# Redesigning a minibinder against a GntR family regulator

The target is a DNA-binding GntR family transcriptional regulator from Actinomycetes.

Target sequence: MIEWRADLPRWQQVANIVRRRIESGEYPAGRMLTERALAEEFGVAYTTIRKATKWLREQGHIYTRPYLGSFVGPEPTDDDESSPANGSGEA

Starting minibinder: SSAAAADDDDEDVDPEAVRKMELTPAEQREMRRDFNASMKEIPKRVPIVARVQGMSEEEAYKEIFSSMLENFERGKRAQIRRPLRAEAAAAQ

A model of the two together, with the target as the first chain:
């Protein structure tokens, strides 16, 4: 159940929640984020999800592949994600 | 409702006209190339998605492929609407 704040646009609230999940590791690098799943979870229109994912992409938290959708970043190079230990590992 | 809730209808373009339009041969070739390129990307994502989302690689493939098909349908619709929106704007 999502409890919306009235003083923020819903797309920003979605973006903030997804950002926190990425930062906490709940959404690890390489996780697929589909517009359908996000729209169903948050109960919002696809345009709201697109605004949130656009912002997350601009912030560097996710990247997009044409037609595949969005994935938790960082964006891989040619040898996509050959190294699993990208972070510092601080708990 | 909020002011942004009704924006994905695109009032400049009749949805029934969009359903009746077909892509040109050049647009079809471009979409086929994009589809083939997307298909090549799926295997690269499967091991990672399977690991991080706790599923088999077969299931991860199906999830990614299903998402790609949904996005392709949306992309085809947007490709058709783009020239219709441009024609509507230019007509006035």
């Amino acid at each position: 159940m999502i409890e919306w704040r009235a003083d923020l646009p819903r797309w920003q609230q979605v973006a903030n929640i997804v950002r926190r999940r990425i930062e906490s590791g709940e959404y690890p690098a390489g996780r697929m984020l589909t517009e359908r799943a996000l729209a169903e979870e948050f109960g919002v229109a696809y345009t709201t999800i697109r605004k949130a994912t656009k912002w997350l992409r601009e912030q560097g938290h996710i990247y997009t592949r044409p037609y595949l959708g969005s994935f938790v970043g960082p964006e891989p190079t040619d040898d996509d994600e050959s190294s699993p230990a990208n972070g510092s590992g601080e708990a | 409702s909020s002011a942004a809730a009704a924006d994905d209808d695109d009032e400049d373009v009749d949805p029934e006209a969009v359903r009746k339009m077909e892509l040109t041969p050049a647009e079809q070739r471009e979409m086929r190339r994009d589809f083939n390129a997307s298909m090549k990307e799926i295997p690269k994502r499967v091991p990672i998605v399977a690991r991080v989302q706790g599923m088999s690689e077969e299931e991860a493939y199906k999830e990614i492929f299903s998402s790609m098909l949904e996005n392709f349908e949306r992309g085809k619709r947007a490709q058709i609407r783009r020239p219709l929106r441009a024609e509507a704007a230019a007509a006035q």

All structures and outcomes described here were computed, and none was measured in an experiment.

Design 1. The predictions placed R45P/S67N above the starting design. In the binder's second helix, R45 had sat close to the like-charged R65 of the target. Proline removed that charge, kept the packing on target F71 and added L68. In the third helix, S67 had only grazed the target, whereas asparagine packed on its T34 and hydrogen-bonded to its L68 backbone. Binder V49 and I64 also gained packing. Either replacement could explain the improvement, and the pair became the reference.

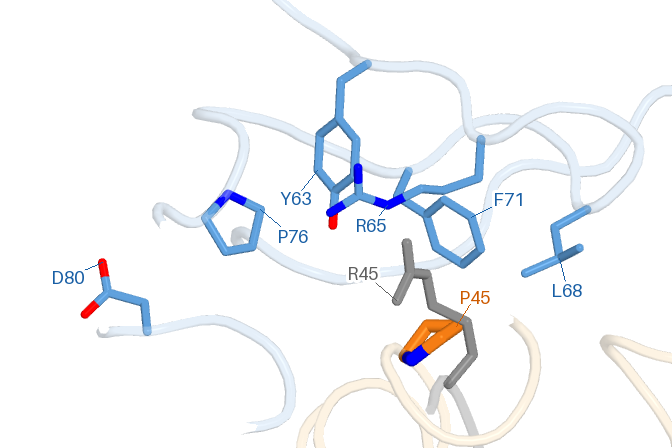
R45P among target residues including R65, L68 and F71, with the old side chain in gray, the new one in orange and the target in blue. Only one of the repeated predictions is pictured each time, with dashes for its possible hydrogen bonds; the description keeps to bonds found in a majority of the models.

Design 2. The predicted effect of P83A on target engagement was negligible. Alanine generally suits a helix better than proline, but neither made steady contact with the target from this spot late in the third helix. The reference stayed as it was.

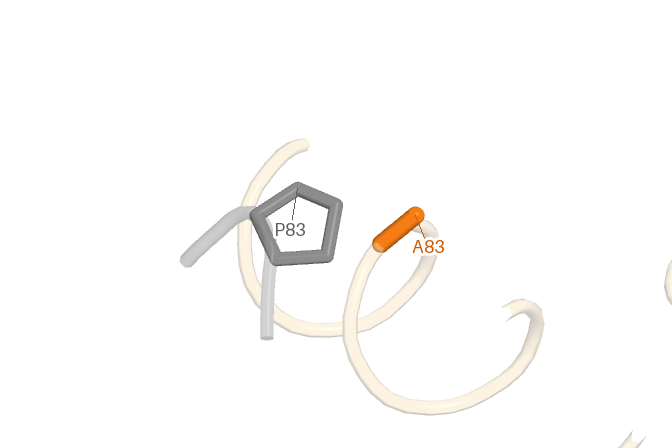
P83A, with no target residue near enough to be drawn.

Design 3. In the modelled complex, P45W/V52Q/N67L bound far less favorably than the reference. No reliable binding arrangement emerged, so the explanation rests on chemistry. Tryptophan added bulk where proline had fitted against target L68 and F71, glutamine put a polar group where valine had packed on target P28 and R31, and leucine could not make asparagine's side-chain hydrogen bond. Any of these might have contributed, and none was kept.

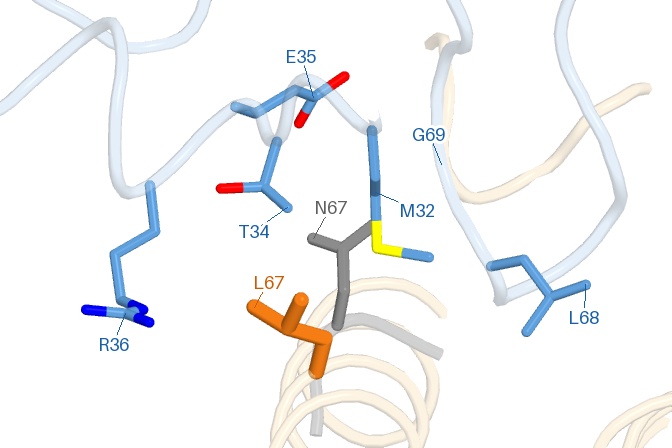
N67L near target M32, T34, L68 and G69.

Design 4. R74Q left predicted affinity about the same. In the reference, this third-helix arginine formed a salt bridge with target E35 but also lay against the positive R50. Glutamine gave up the salt bridge and hydrogen-bonded to R50. The lost attraction and the relieved repulsion may have cancelled, and the reference was unchanged.

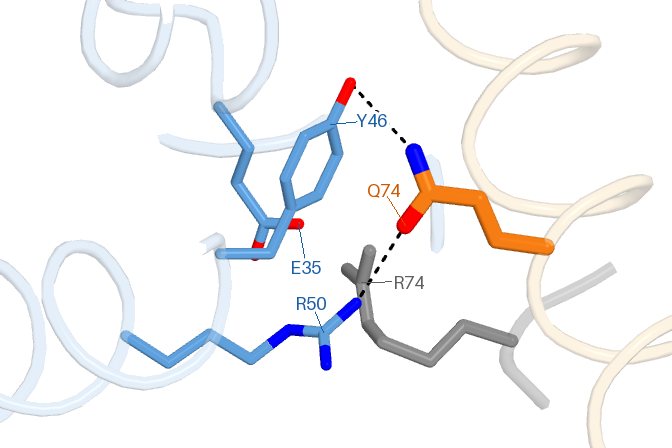
R74Q with target E35, Y46 and R50.

Design 5. S38I/N67D ranked below the reference in the predictions. Isoleucine packed on target Y67 and L68, which the second-helix serine had only brushed. Aspartate, however, rested on target M32 without asparagine's T34 contact or its bond to the L68 backbone. Unlike an amide, a carboxylate cannot donate a hydrogen bond. Binder E41, P45 and I64 all lost their packing on L68 too, so the new contacts apparently failed to cover the losses. The pair was dropped.

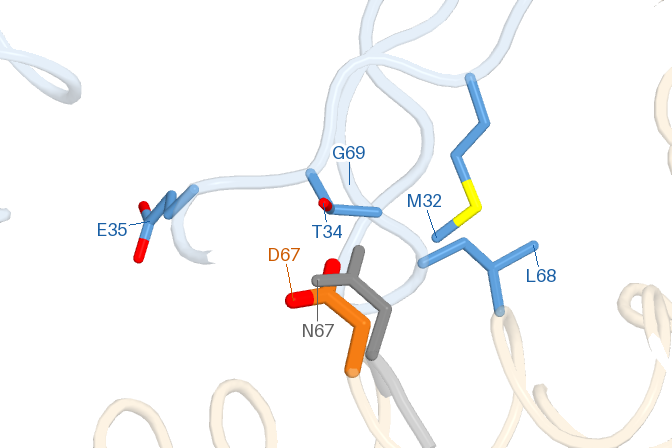
N67D beside target M32, T34 and L68.

Design 6. With K44F/Q53E/N71Q, predicted engagement fell sharply, and the binder could not be placed with confidence. Binder K44 had packed on target E81, while Q53 and N71 had hydrogen-bonded to the target backbone at M32 and Y67. Such bonds depend on chemistry and reach, so charging one amide and lengthening the other may have disrupted them. The design could not separate these effects from the loss of the lysine, and it was discarded.

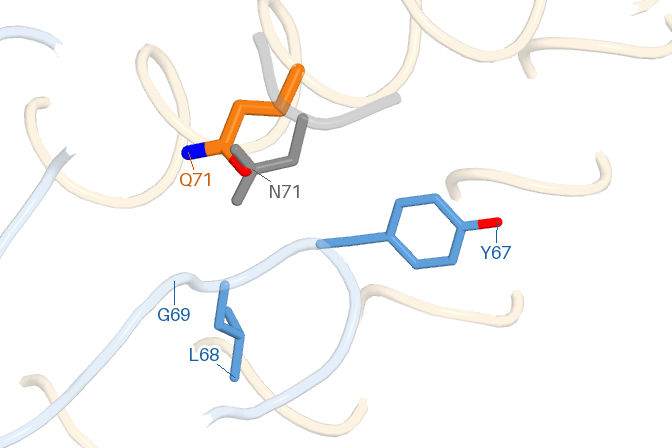
N71Q next to target Y67, L68 and G69.

Design 7. The V52I variant was modelled as binding less favorably than the reference. Valine, in the second helix, packed on target P28 and R31. Isoleucine kept that packing and also touched G30, so the contacts alone do not explain the decline. Perhaps the site had little room for an extra carbon. Valine stayed.

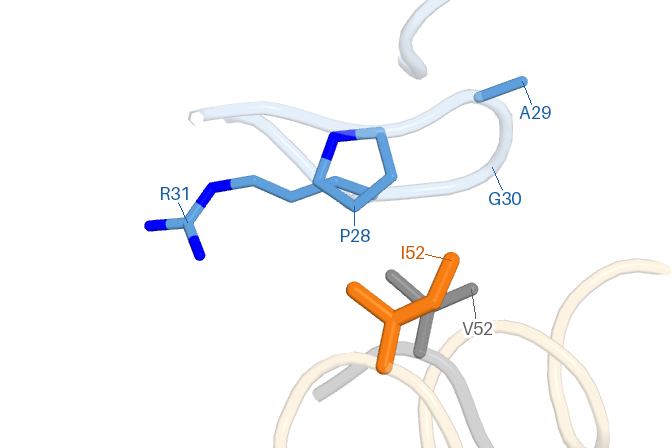
V52I against target P28, G30 and R31.

Design 8. I42F/P45W lowered predicted affinity. Phenylalanine packed on target L68 as isoleucine had, while tryptophan kept target F71 but exchanged L68 for Y63. Binder F35 gained packing on target Y67, and binder E41 formed a salt bridge with target R65. Meanwhile, binder I48, V49 and I64 lost their contacts with target G30, F71 and L68, respectively. The larger rings seem to have shifted a snug fit, and neither was carried forward.

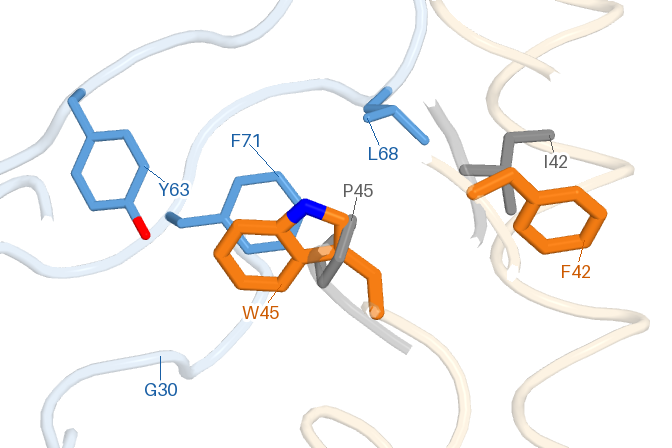
P45W and I42F with target G30, Y63, L68 and F71.

Design 9. The calculations put S38L/V49F/E70L far below the reference, with no dependable model of the complex. Leucine added bulk at position 38, beside the target's P66–L68 loop, and phenylalanine enlarged a valine that already packed on target F71. At position 70, the salt bridge to target R36 was no longer possible. Crowding and lost polar contact are both plausible causes, and the reference stood.

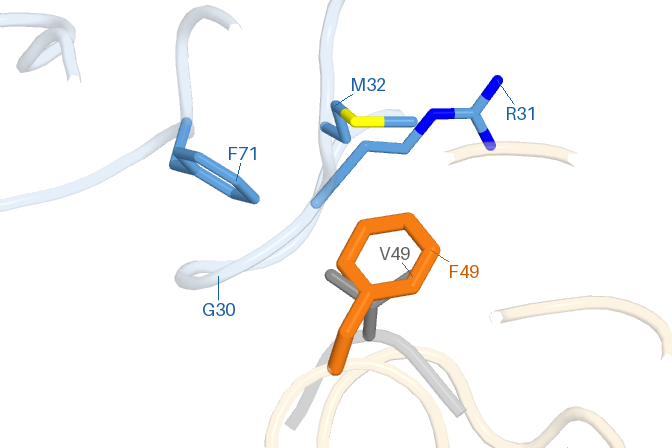
V49F near target G30, R31, M32 and F71.

Design 10. Computed engagement was greatly reduced by V52I/N67K, which yielded no trustworthy placement on the target. V52I alone had done less damage in design 7, suggesting that N67K deepened the loss. A long, charged lysine is probably a poor substitute for a short amide fitted between target T34 and the L68 backbone. Neither replacement was kept.

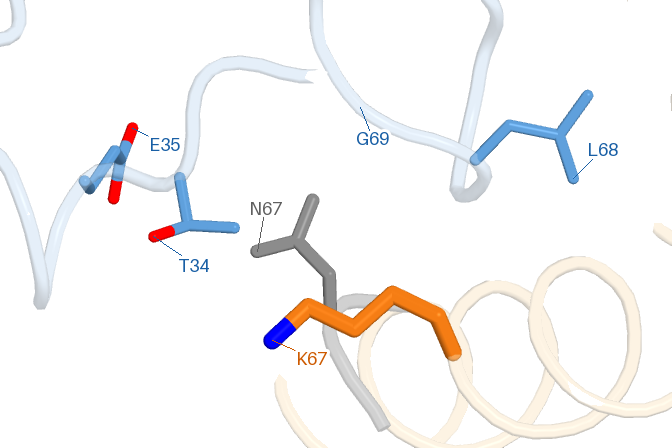
N67K by target T34, E35, L68 and G69.

Design 11. In the model, G75V bound more favorably than the reference. The third-helix glycine had made no steady target contact, whereas valine packed on target Y67, and binder D34 gained a hydrogen bond to that same tyrosine. Covering more of the aromatic ring probably helped, and removing a flexible glycine may also have steadied the helix. This became the reference.

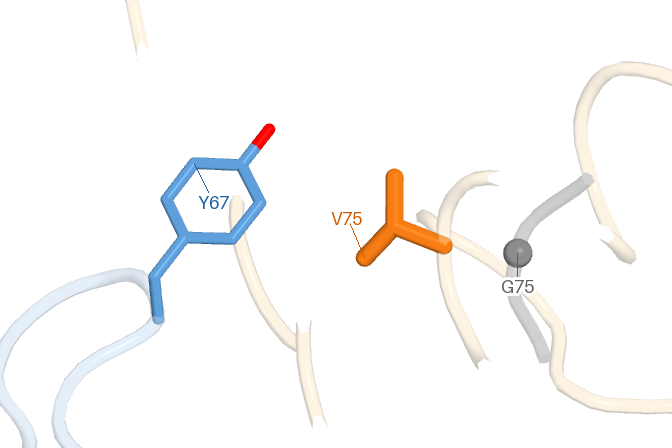
G75V beside target Y67.

Design 12. N67P caused a large drop in predicted affinity and left the binding arrangement unresolved. Proline lacks the amide that had bonded to the target's L68 backbone, and it can kink a helix. Either could explain the result, although the proline already at position 45 showed that its effect depends on location. Asparagine was retained.

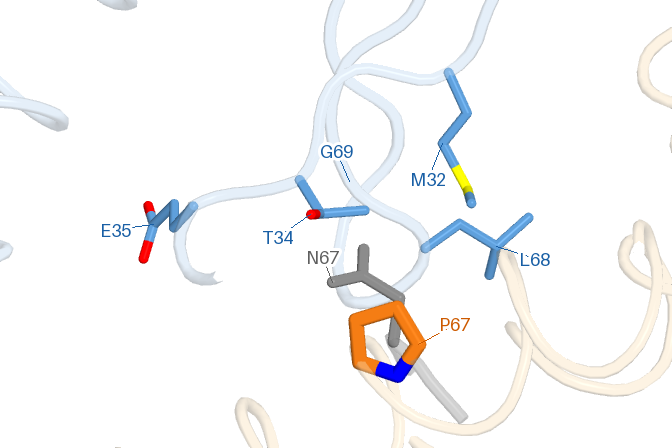
N67P laid onto the earlier design's pose, with target M32, T34 and L68.

Design 13. The predictions ranked P45A/N71D/F72I far beneath the reference and offered no convincing complex. Alanine had less surface to offer target L68 and F71. Aspartate put a charge where binder N71 had bonded to the target's Y67 backbone, and isoleucine removed an aromatic ring that had packed on that tyrosine. Weakened contact with Y67 is a reasonable guess, but no replacement was isolated. All were set aside.

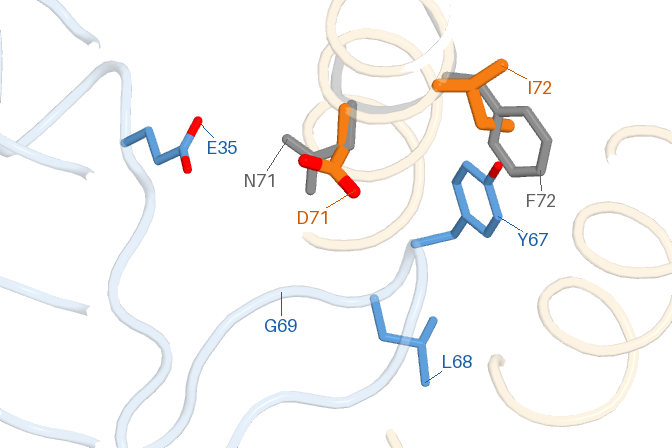
N71D and F72I around target Y67, L68 and G69.

Design 14. R74Q, now tried with V75 in place, gave predicted engagement comparable to the reference. Here arginine formed its salt bridge with target E35 and also packed on and hydrogen-bonded to Y46. Glutamine traded these for a hydrogen bond to target R50. It again looked like an even exchange, and the reference did not change.

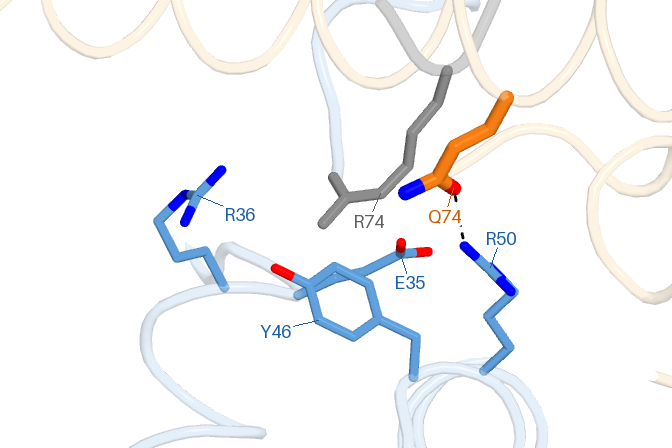
R74Q among target E35, R36, Y46 and R50.

Design 15. The modelled E63H/R74Q/P83A variant bound more favorably than the reference. Histidine, in the third helix, packed on target M32, which glutamate had scarcely reached. Glutamine lost arginine's bonds to target E35 and Y46, and position 83 remained clear of the target. Binder P45 and N67 gained packing on target R65 and M32, respectively. R74Q and P83A had each been neutral alone, making E63H the likeliest contributor, though it was never tested by itself. All three entered the new reference.

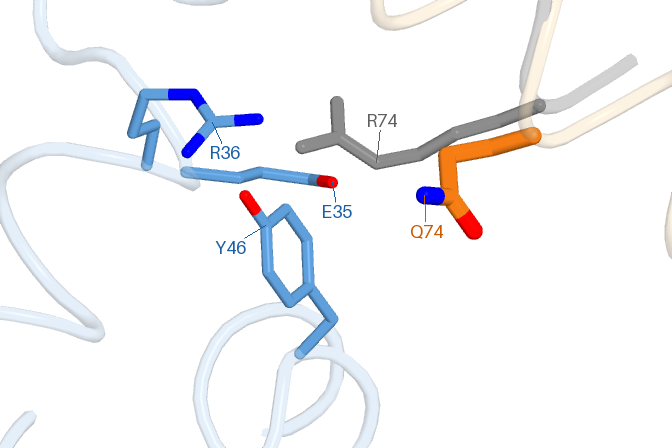
R74Q with target E35, R36 and Y46.

Design 16. H63L made little difference to predicted affinity. Leucine packed on target M32 just as histidine had, suggesting that this spot needs an uncharged surface against the methionine more than it needs a ring. The reference kept histidine.

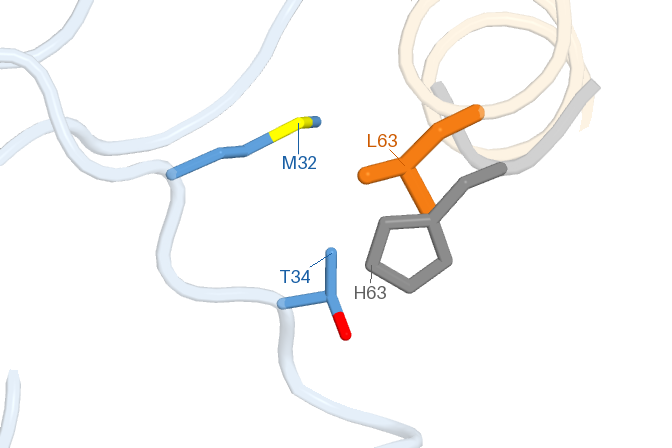
H63L next to target M32 and T34.

Design 17. The calculations placed E70H above the reference. The third-helix glutamate had packed on target R36 and formed a salt bridge with it. Histidine gave up the bridge but kept the packing, extended it to target E35 and Y46, and hydrogen-bonded to E35. A ring that can both pack and donate a hydrogen bond apparently suited this mixed patch better than a negative charge. The replacement was kept.

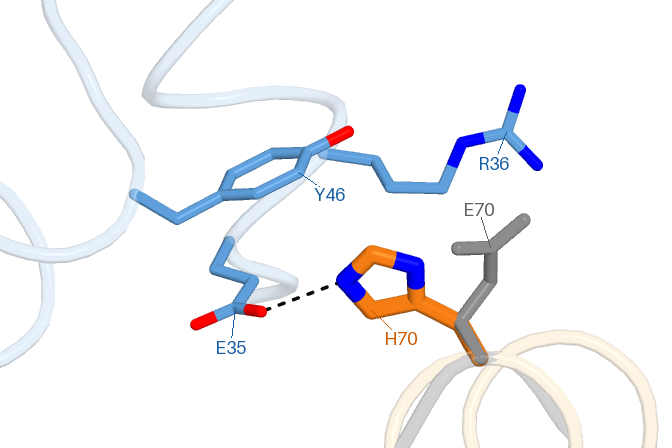
E70H with target E35, R36 and Y46.

Design 17 was the best overall, carrying R45P/E63H/S67N/E70H/R74Q/G75V/P83A. It ranked far above the starting design, and its interface was predicted with confidence.

Final minibinder: SSAAAADDDDEDVDPEAVRKMELTPAEQREMRRDFNASMKEIPKPVPIVARVQGMSEEEAYKHIFSNMLHNFEQVKRAQIRRALRAEAAAAQ

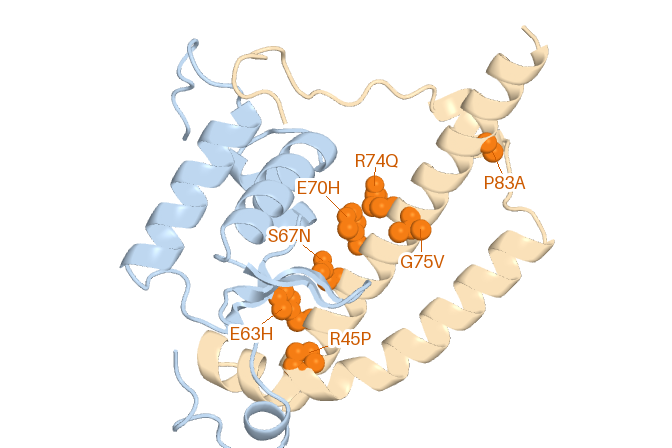
The final complex, with the target in pale blue, the binder in pale orange and side chains that differ from the start as orange spheres.

For this target, the predictions favor close packing around its Y67 and L68. Binder D34, M68, N71, F72 and V75 surrounded the tyrosine, while E41, I42, P45, I64 and M68 covered the leucine. Along the second helix, the favored side chains were compact and nonpolar: P45 and V49 against target F71, I48 against G30 and P76, and V52 against P28 and R31.

Within that packing, the best designs kept amides at binder positions 53, 67 and 71, which bonded to the target backbone at M32, L68 and Y67. The predictions also favored histidine or leucine at position 63, against target M32, and histidine at 70, beside target E35, R36 and Y46. Position 74 accepted arginine or glutamine, and position 83 seemed indifferent to proline or alanine.

The predictions argue against isoleucine at binder position 52 and proline at 67. More tentatively, since these replacements came in groups, they discourage large aromatics at 42, 45 and 49, and charged or otherwise altered side chains in place of the amides that bond to the target's backbone.